Side-chain changes in a nanobody designed against a bacterial nucleotidyltransferase family protein

The target is a bacterial nucleotidyltransferase family protein, or possibly one domain of it.

Target sequence: MVTIREIEEKIKKNLPAIKNQFKVIEMGIFGSVVRNEQTRKSDIDILVVLEDEHNDLFNFIRLKNYLEDLFHKKVDLVMKEGIKPRIKDKILKEVQYV

Starting nanobody, numbered sequentially along the chain: EVQLVESGGGLVEAGGSLRLSCVASGLTINIPFMAWFRQVPGQEREFVSHINWNGGTAYYADSVKGRFTISRDNAKNAMYLQMNELKPDDTAVYYCAAFGFPLDDDEPPGLVAFWGQGTQVTVSS

In silico complex, binder last:
């Protein structure tokens, strides 16, 4: 079972590569792992903001795959600007930025 | 709930032009990415072009770059592909795809893909 601390440590170790390779401006963790409600089957929910010139489908998918390889778990990668207004406040209240 | 409908396909001579349209219907949602793919029978779907939600960032497969132009109209939930200088190798079924975050509960799933039924493009030599 993956903990928030393990996720944070792996991201921090790789953060320079993540920012340089995928042009990530902002990255955060949210969802069940932040609420300590995860199970062995839980996905890891990651919130991101990419630089405008690299805010494209391929870069998004490559980052998702990179994170899934890093964590050995399925990652639900979500763009901050793509969240519907109805649930945005809920997600942003719980997100832990790295 | 999101439905994608393609139109504009057909038969055209090499060197000709076609314009494909894709209209999304269903609940109003933000769809950060829309794309065109194409498929020749017996082969896997091939990426053609994609465009982000603000219409400012577009990407093209090398085989179509300079000949195809993608555009998007968010007010109509529509995407277009202008195809110029068509070649017989462009013959395929073209699929519209949308990638978004459908939100029916408190937590969104990751990016979810929606696909159209496809429109046939046939380029004769």
């Amino acid at each position: 079972m993956v903990t928030i601390r393990e996720i944070e440590e792996k991201i921090k170790k790789n953060l320079p590569a993540i920012k340089n390779q995928f042009k990530v401006i902002e990255m955060g963790i949210f969802g069940s792992v932040v609420r300590n409600e995860q199970t062995r089957k839980s996905d890891i929910d990651i919130l991101v903001v990419l630089e405008d010139e690299h805010n494209d489908l391929f870069n998004f998918i490559r980052l998702k795959n990179y994170l899934e390889d890093l964590f050995h778990k399925k990652v639900d990668l979500v763009m901050k600007e793509g969240i519907k207004p109805r649930i945005k406040d809920k997600i942003l209240k719980e997100v832990q930025y790295v | 709930e999101v439905q994608l409908v393609e139109s504009g396909g057909g038969l055209v001579e090499a060197g000709g032009s076609l314009r494909l349209s894709c209209v999304a219907s269903g609940l109003t949602i933000n769809i950060p990415f829309m794309a065109w793919f194409r498929q020749v029978p017996g082969q896997e779907r091939e990426f053609v072009s994609h465009i982000n939600w603000n219409g400012g960032t577009a990407y093209y497969a090398d085989s179509v770059k300079g000949r195809f132009t993608i555009s998007r109209d968010n007010a109509k939930n529509a995407m277009y592909l202008q195809m110029n200088e068509l070649k017989p190798d462009d013959t395929a079924v073209y699929y519209c795809a949308a990638f978004g975050f459908p939100l029916d509960d408190d937590e969104p799933p990751g990016l979810v893909a929606f696909w159209g039924q496809g429109t046939q493009v046939t380029v004769s030599s």

All structures and binding outcomes described here are computed predictions, and none has been measured experimentally.

The first variant changes proline 32 to isoleucine in CDR1 and is a better predicted binder than the starting design. With proline, the nanobody has no reliable placement on the target, whereas Ile32 rests against the target's Met79 and Gly82. A branched hydrocarbon suits a methionine neighbour and can lie close to the backbone at a glycine. Removing proline also frees the loop backbone, so the gain may reflect both packing and loop shape. This variant becomes the template, the design on which further mutations are made.

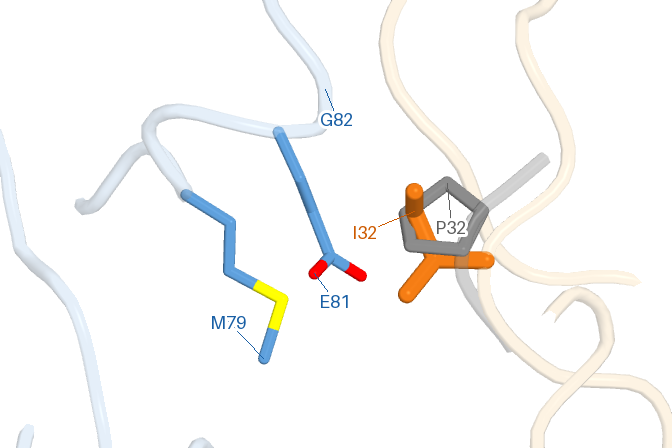
Proline 32 to isoleucine is shown beside the target's Met79, Glu81 and Gly82, with the old side chain gray, the new one orange and target residues blue. Only one of the repeated predictions is pictured each time, with dashes for its possible hydrogen bonds; a bond that most other predictions lack is treated as absent in the text.

Mutating leucine 111 to arginine in CDR3 is predicted to be severely damaging. Leu111 lies against the target's Phe60, and with arginine the complex no longer has a dependable arrangement. The likely cause is that a long, charged side chain, which is costly to shield from water, replaces a compact nonpolar partner for the ring. The template keeps its leucine.

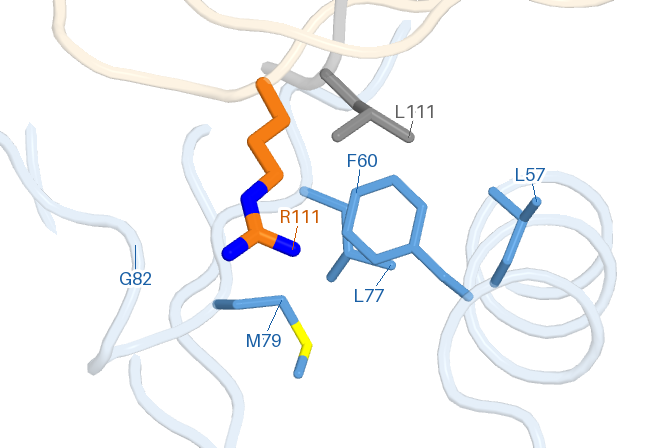
Leucine 111 to arginine is shown with the target's Leu57, Phe60, Leu77, Met79 and Gly82.

Two mutations made together, tyrosine 59 to tryptophan in CDR2 and proline 109 to tyrosine in CDR3, give a better predicted binder. Tyr59 contacts the target's Asp56, and the broader ring of Trp59 covers Asn55 as well. Pro109 only grazes the target's Asp76, while Tyr109 brushes Asp76, Val78 and Lys84 without settling firmly on any of them. Wider coverage by tryptophan is a plausible source of the gain, but this variant cannot separate the two mutations. Both enter the template.

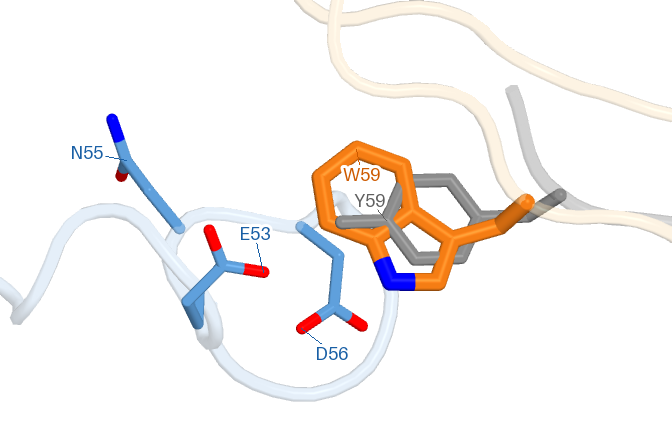
Tyrosine 59 to tryptophan is shown with the target's Glu53, Asn55 and Asp56.

Combining asparagine 54 to lysine in CDR2 with phenylalanine 101 to leucine in CDR3 yields a far poorer predicted binder. In the template, Asn54 makes only glancing contact with the target's Glu81, but Phe101 sits among the target's Phe60, Val78, Met79 and Gly82. The variant cannot be placed with confidence, so there is no evidence that lysine pairs with the glutamate. Shrinking the well-packed ring is the more obvious suspect, although either mutation could contribute, and neither is retained.

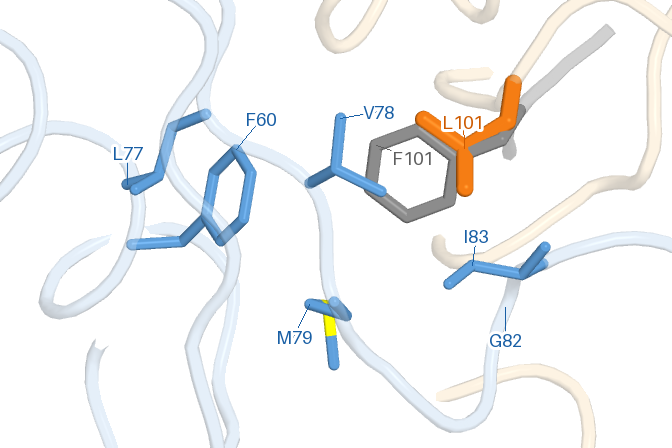
Phenylalanine 101 to leucine is shown with the target's Phe60, Leu77, Val78, Met79, Gly82 and Ile83.

Within CDR3, phenylalanine 99 to threonine together with leucine 103 to valine is predicted to be highly damaging. Phe99 lies on the target's Leu57, and Leu103 lightly touches the target's Lys84 and Pro85. After the change, no convincing binding mode remains. Both replacements are shorter and branch close to the backbone, which could withdraw contact or alter the loop, but their effects cannot be told apart here. The template is unchanged.

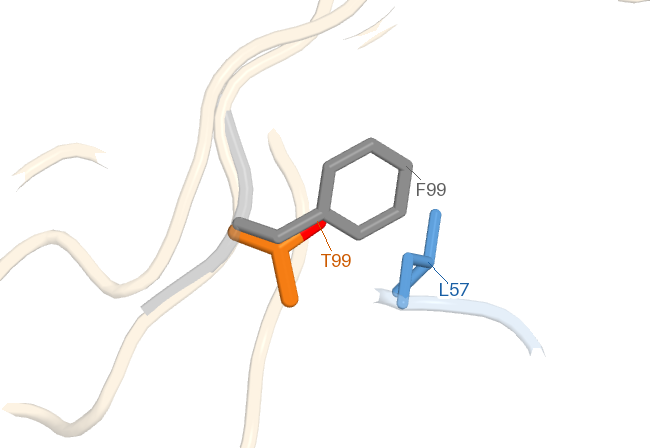
Phenylalanine 99 to threonine is shown near the target's Leu57, with the variant superimposed on the earlier design's pose.

Changing phenylalanine 33 to isoleucine in CDR1 makes a much poorer predicted binder. The ring of Phe33 spans the target's Asn55, Asp56, Leu57 and Met79, bridging two stretches of the chain, and without it the nanobody's position becomes uncertain. Since isoleucine is also hydrophobic, the site appears to need the breadth or flatness of the ring as well. Phe33 stays.

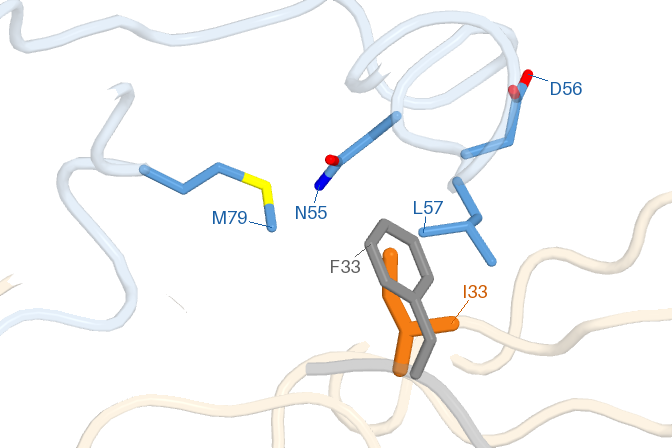
Phenylalanine 33 to isoleucine is shown with the target's Asn55, Asp56, Leu57 and Met79.

The single mutation of phenylalanine 99 to valine is predicted to be very damaging. The contact with the target's Leu57 gives way to an unresolved interface, as it does in the variant containing threonine. Valine resembles threonine in shape but is nonpolar, so lost bulk is an explanation that fits both. The ring may also support the nanobody's own loops, and it remains in the template.

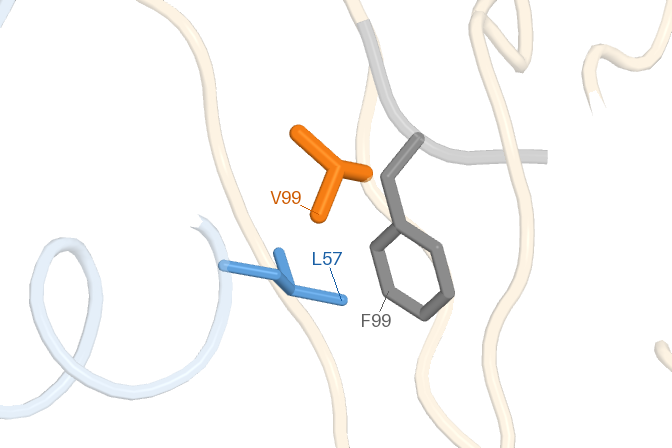
Phenylalanine 99 to valine is shown beside the target's Leu57.

With phenylalanine 33 changed to arginine, the nanobody is a far poorer predicted binder. The target's Asp56 and Glu81 are nearby and might in principle attract a positive charge, yet no reliable complex forms to replace the ring's packing on Asn55, Asp56, Leu57 and Met79. Taken with the isoleucine variant, this suggests that neither aliphatic bulk nor charge substitutes for the aromatic surface. The mutation is discarded.

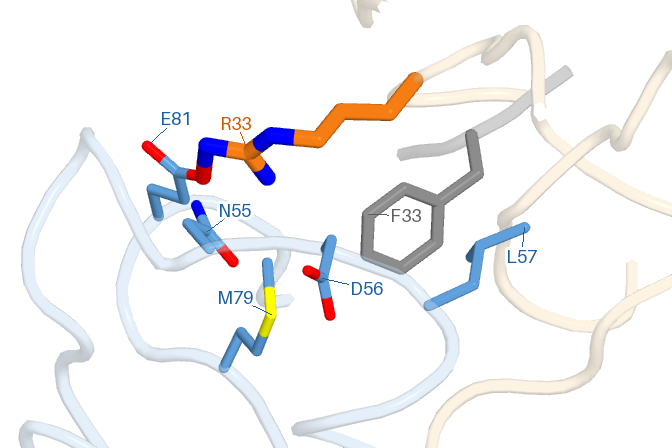
Phenylalanine 33 to arginine is shown with the target's Asn55, Asp56, Leu57, Met79 and Glu81.

Mutation of asparagine 30 to tyrosine in CDR1 is predicted to be damaging. Asn30 forms a hydrogen bond to the backbone of the target's Glu81, and Tyr30 exchanges it for packing against Gly82. The large, rigid ring may fit this part of the surface awkwardly, though the contacts alone do not establish why the exchange is unfavourable. Tyrosine is not carried forward.

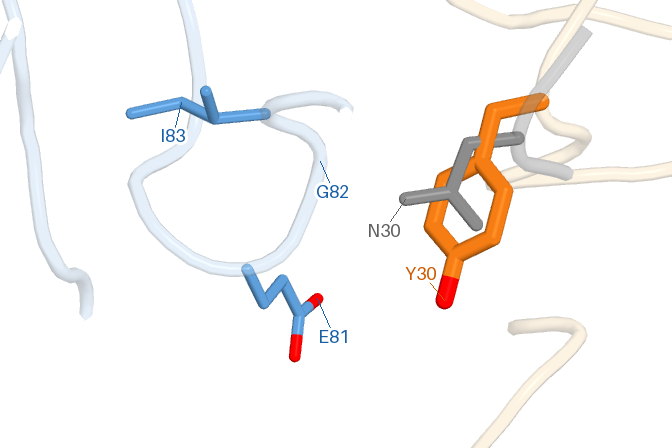
Asparagine 30 to tyrosine is shown with the target's Glu81, Gly82 and Ile83.

Mutation of asparagine 30 to isoleucine is predicted to be advantageous. It too gives up the hydrogen bond to the target's Glu81, which shows that this bond is dispensable in the prediction. Ile30 lies against both Gly82 and Lys84 of the target, and the hydrocarbon stem of a lysine can serve as a nonpolar surface. A compact, branched side chain seems to fit here better than a tyrosine ring. Ile30 joins the template.

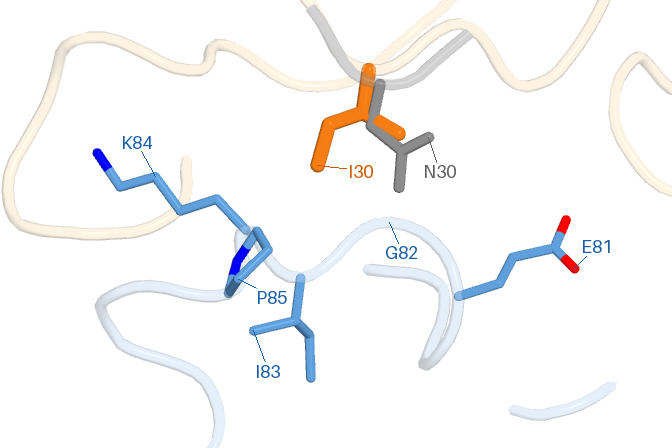
Asparagine 30 to isoleucine is shown with the target's Glu81, Gly82, Ile83, Lys84 and Pro85.

Changing tyrosine 109 to asparagine in CDR3 is predicted to be tolerated, with essentially no gain or loss. Tyr109 skims the target's Asp76 and Val78, and Asn109 skims Val78 and Lys84. Elsewhere in the loop, a backbone hydrogen bond to the target's Lys84 passes from the nanobody's Leu103 to its Glu107, and its Pro108 loses contact with Val78. These shifts appear to balance or to matter little, and the template retains tyrosine.

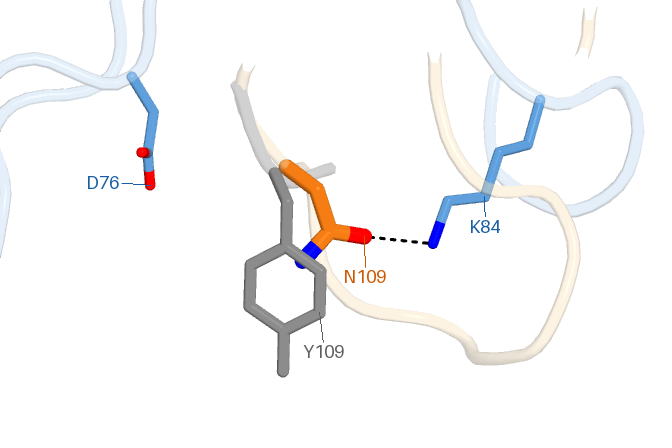
Tyrosine 109 to asparagine is shown with the target's Asp76 and Lys84.

On its own, phenylalanine 101 to leucine produces a much poorer predicted binder. The packing against the target's Phe60, Val78, Met79 and Gly82 is lost along with any trustworthy placement of the nanobody. Leucine presumably cannot fill the same space or meet Phe60 ring to ring. This mutation could therefore account for the earlier result with lysine at position 54, whose own effect remains unknown. Phe101 is kept.

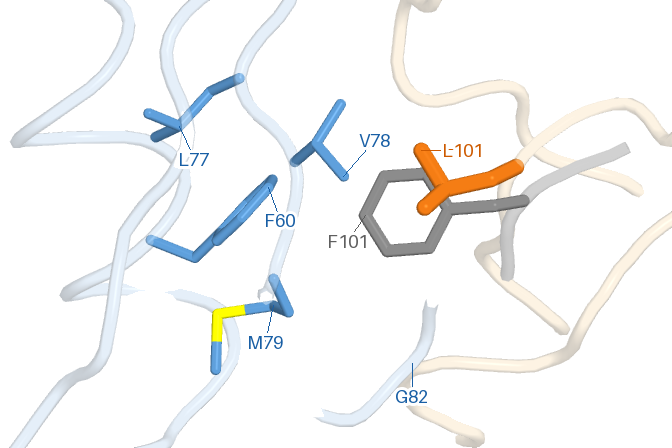
Phenylalanine 101 to leucine is shown with the target's Phe60, Leu77, Val78, Met79 and Gly82.

Pairing isoleucine 32 to leucine in CDR1 with aspartate 106 to serine in CDR3 is predicted to be strongly damaging. Ile32 contacts the target's Met79 and Glu81 in this template, while Leu32 keeps only Met79. Asp106 forms a salt bridge with the target's Arg86, whereas the uncharged Ser106 makes no lasting contact. The nanobody's Pro108 also leaves the target's Val78, and a new backbone hydrogen bond from its Asp104 to Lys84 evidently does not compensate. The lost charge pair and the altered branching may both matter, and neither mutation is adopted.

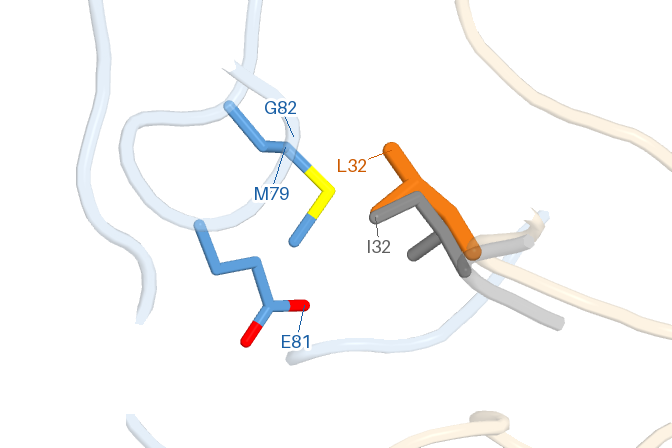
Isoleucine 32 to leucine is shown with the target's Met79, Glu81 and Gly82.

Replacing leucine 103 with glutamate in CDR3 gives a better predicted binder. Leu103 lies against the target's Lys84 and forms a backbone hydrogen bond to it. Glu103 loses that bond but keeps the packing, extends it to Ile87 and forms a salt bridge with Arg86. Glutamate probably suits this site because its methylene groups can pack while its carboxylate reaches the positive charge. The nanobody also gains a backbone hydrogen bond from Thr28 to Lys84, and packing of Ile32 on Gly82 and of Asp106 on Ile87. This variant becomes the template.

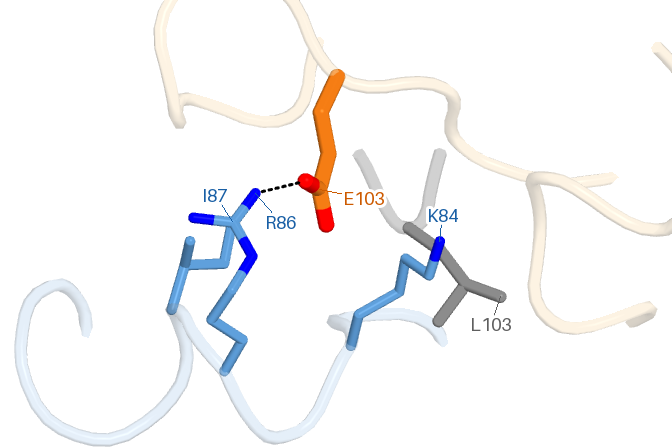
Leucine 103 to glutamate is shown with the target's Lys84, Arg86 and Ile87, with the old binder superimposed on the new pose.

On this template, tyrosine 109 to asparagine is predicted to be neutral. Either side chain makes only slight contact with the target's Asp76 and Val78. That such different residues perform alike in two backgrounds suggests a peripheral position. It also hints that Trp59 supplied the earlier joint gain, although the removal of Pro109 may have contributed. Tyr109 is left in place.

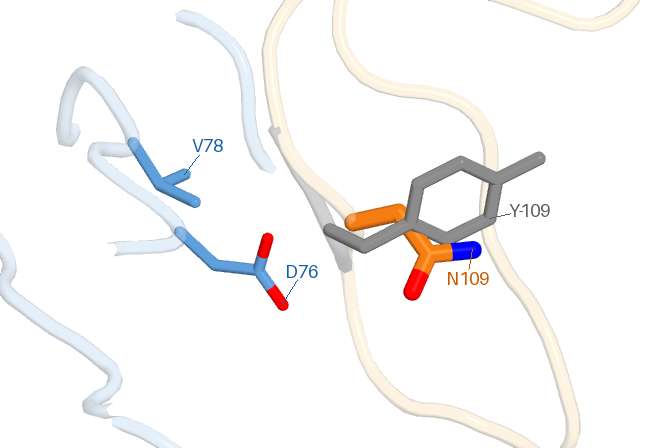
Tyrosine 109 to asparagine is shown with the target's Asp76 and Val78.

Changing glycine 55 to arginine in CDR2 results in a far poorer predicted binder. The nanobody's Gly55 has no persistent contact with the target, and Arg55 forms salt bridges with the target's Asp52 and Glu81. At the same time, the hydrogen bond from Thr28 to the target's Lys84, the packing of Ile32 on Gly82 and the salt bridge from Glu103 to Arg86 all disappear. Arginine may pull the nanobody out of position, or the loop may need a backbone conformation that glycine adopts more easily. The template keeps Gly55.

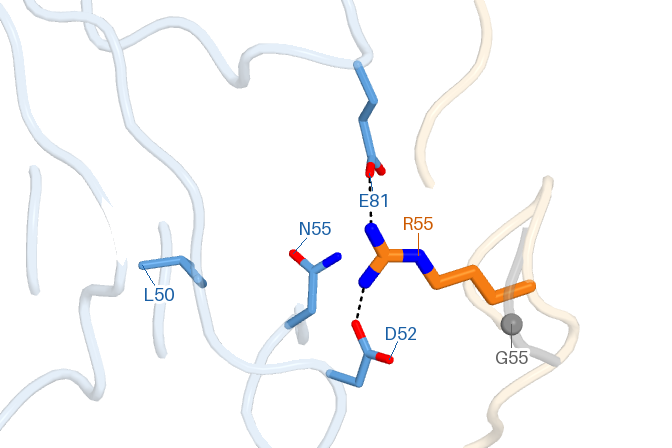
Glycine 55 to arginine is shown with the target's Leu50, Asp52, Asn55 and Glu81.

The best design overall is the variant that introduced Glu103, which also carries Ile30, Ile32, Trp59 and Tyr109. It is a far better predicted binder than the starting nanobody, and its interface is modelled with confidence.

Final sequence: EVQLVESGGGLVEAGGSLRLSCVASGLTIIIIFMAWFRQVPGQEREFVSHINWNGGTAWYADSVKGRFTISRDNAKNAMYLQMNELKPDDTAVYYCAAFGFPEDDDEPYGLVAFWGQGTQVTVSS

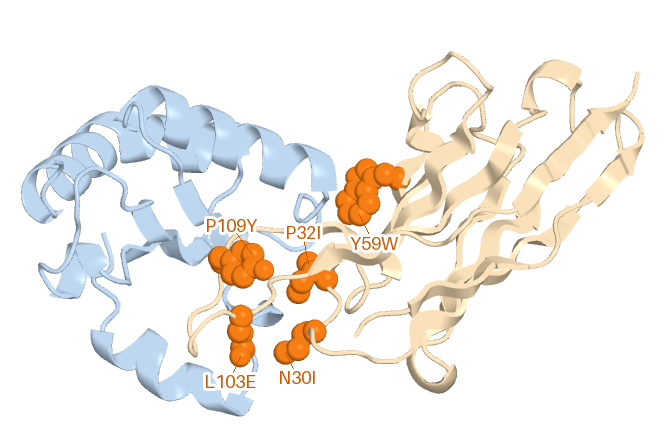
The whole final complex is shown with the target pale blue, the binder pale orange and the side chains that differ from the start as orange spheres.

The predictions favour a binder that covers the target's nonpolar surface around Leu57, Phe60, Val78 and Met79 with large hydrophobic side chains. The nanobody's Phe33, Phe99 and Phe101 each appear to need their ring, and Leu111 provides a nonpolar partner for Phe60. Isoleucines at positions 30 and 32 suit the target's stretch from Met79 to Lys84, while Trp59 covers Asn55 and Asp56. Untested contacts complete this surface: the nanobody's Phe47 and His50 meet the target's Phe58, His50 and Asn52 form hydrogen bonds to the backbone of Leu57 and Asn55 respectively, and Pro108 lies against the target's Phe30, Val78, Ile87 and Ile91.

Beside this surface, the predictions favour acidic residues at positions 103 and 106, facing the target's Arg86. The nanobody's Glu107 pairs with Arg35, although it also lies near the like charges of the target's Asp45 and Glu94. Position 109 accepts either tyrosine or asparagine. The changes to avoid are smaller side chains in place of the three central phenylalanines, tyrosine at position 30, leucine at 32 combined with serine at 106, and arginine at 33, 55 or 111. A new salt bridge appears worthwhile only when the surrounding interface is preserved.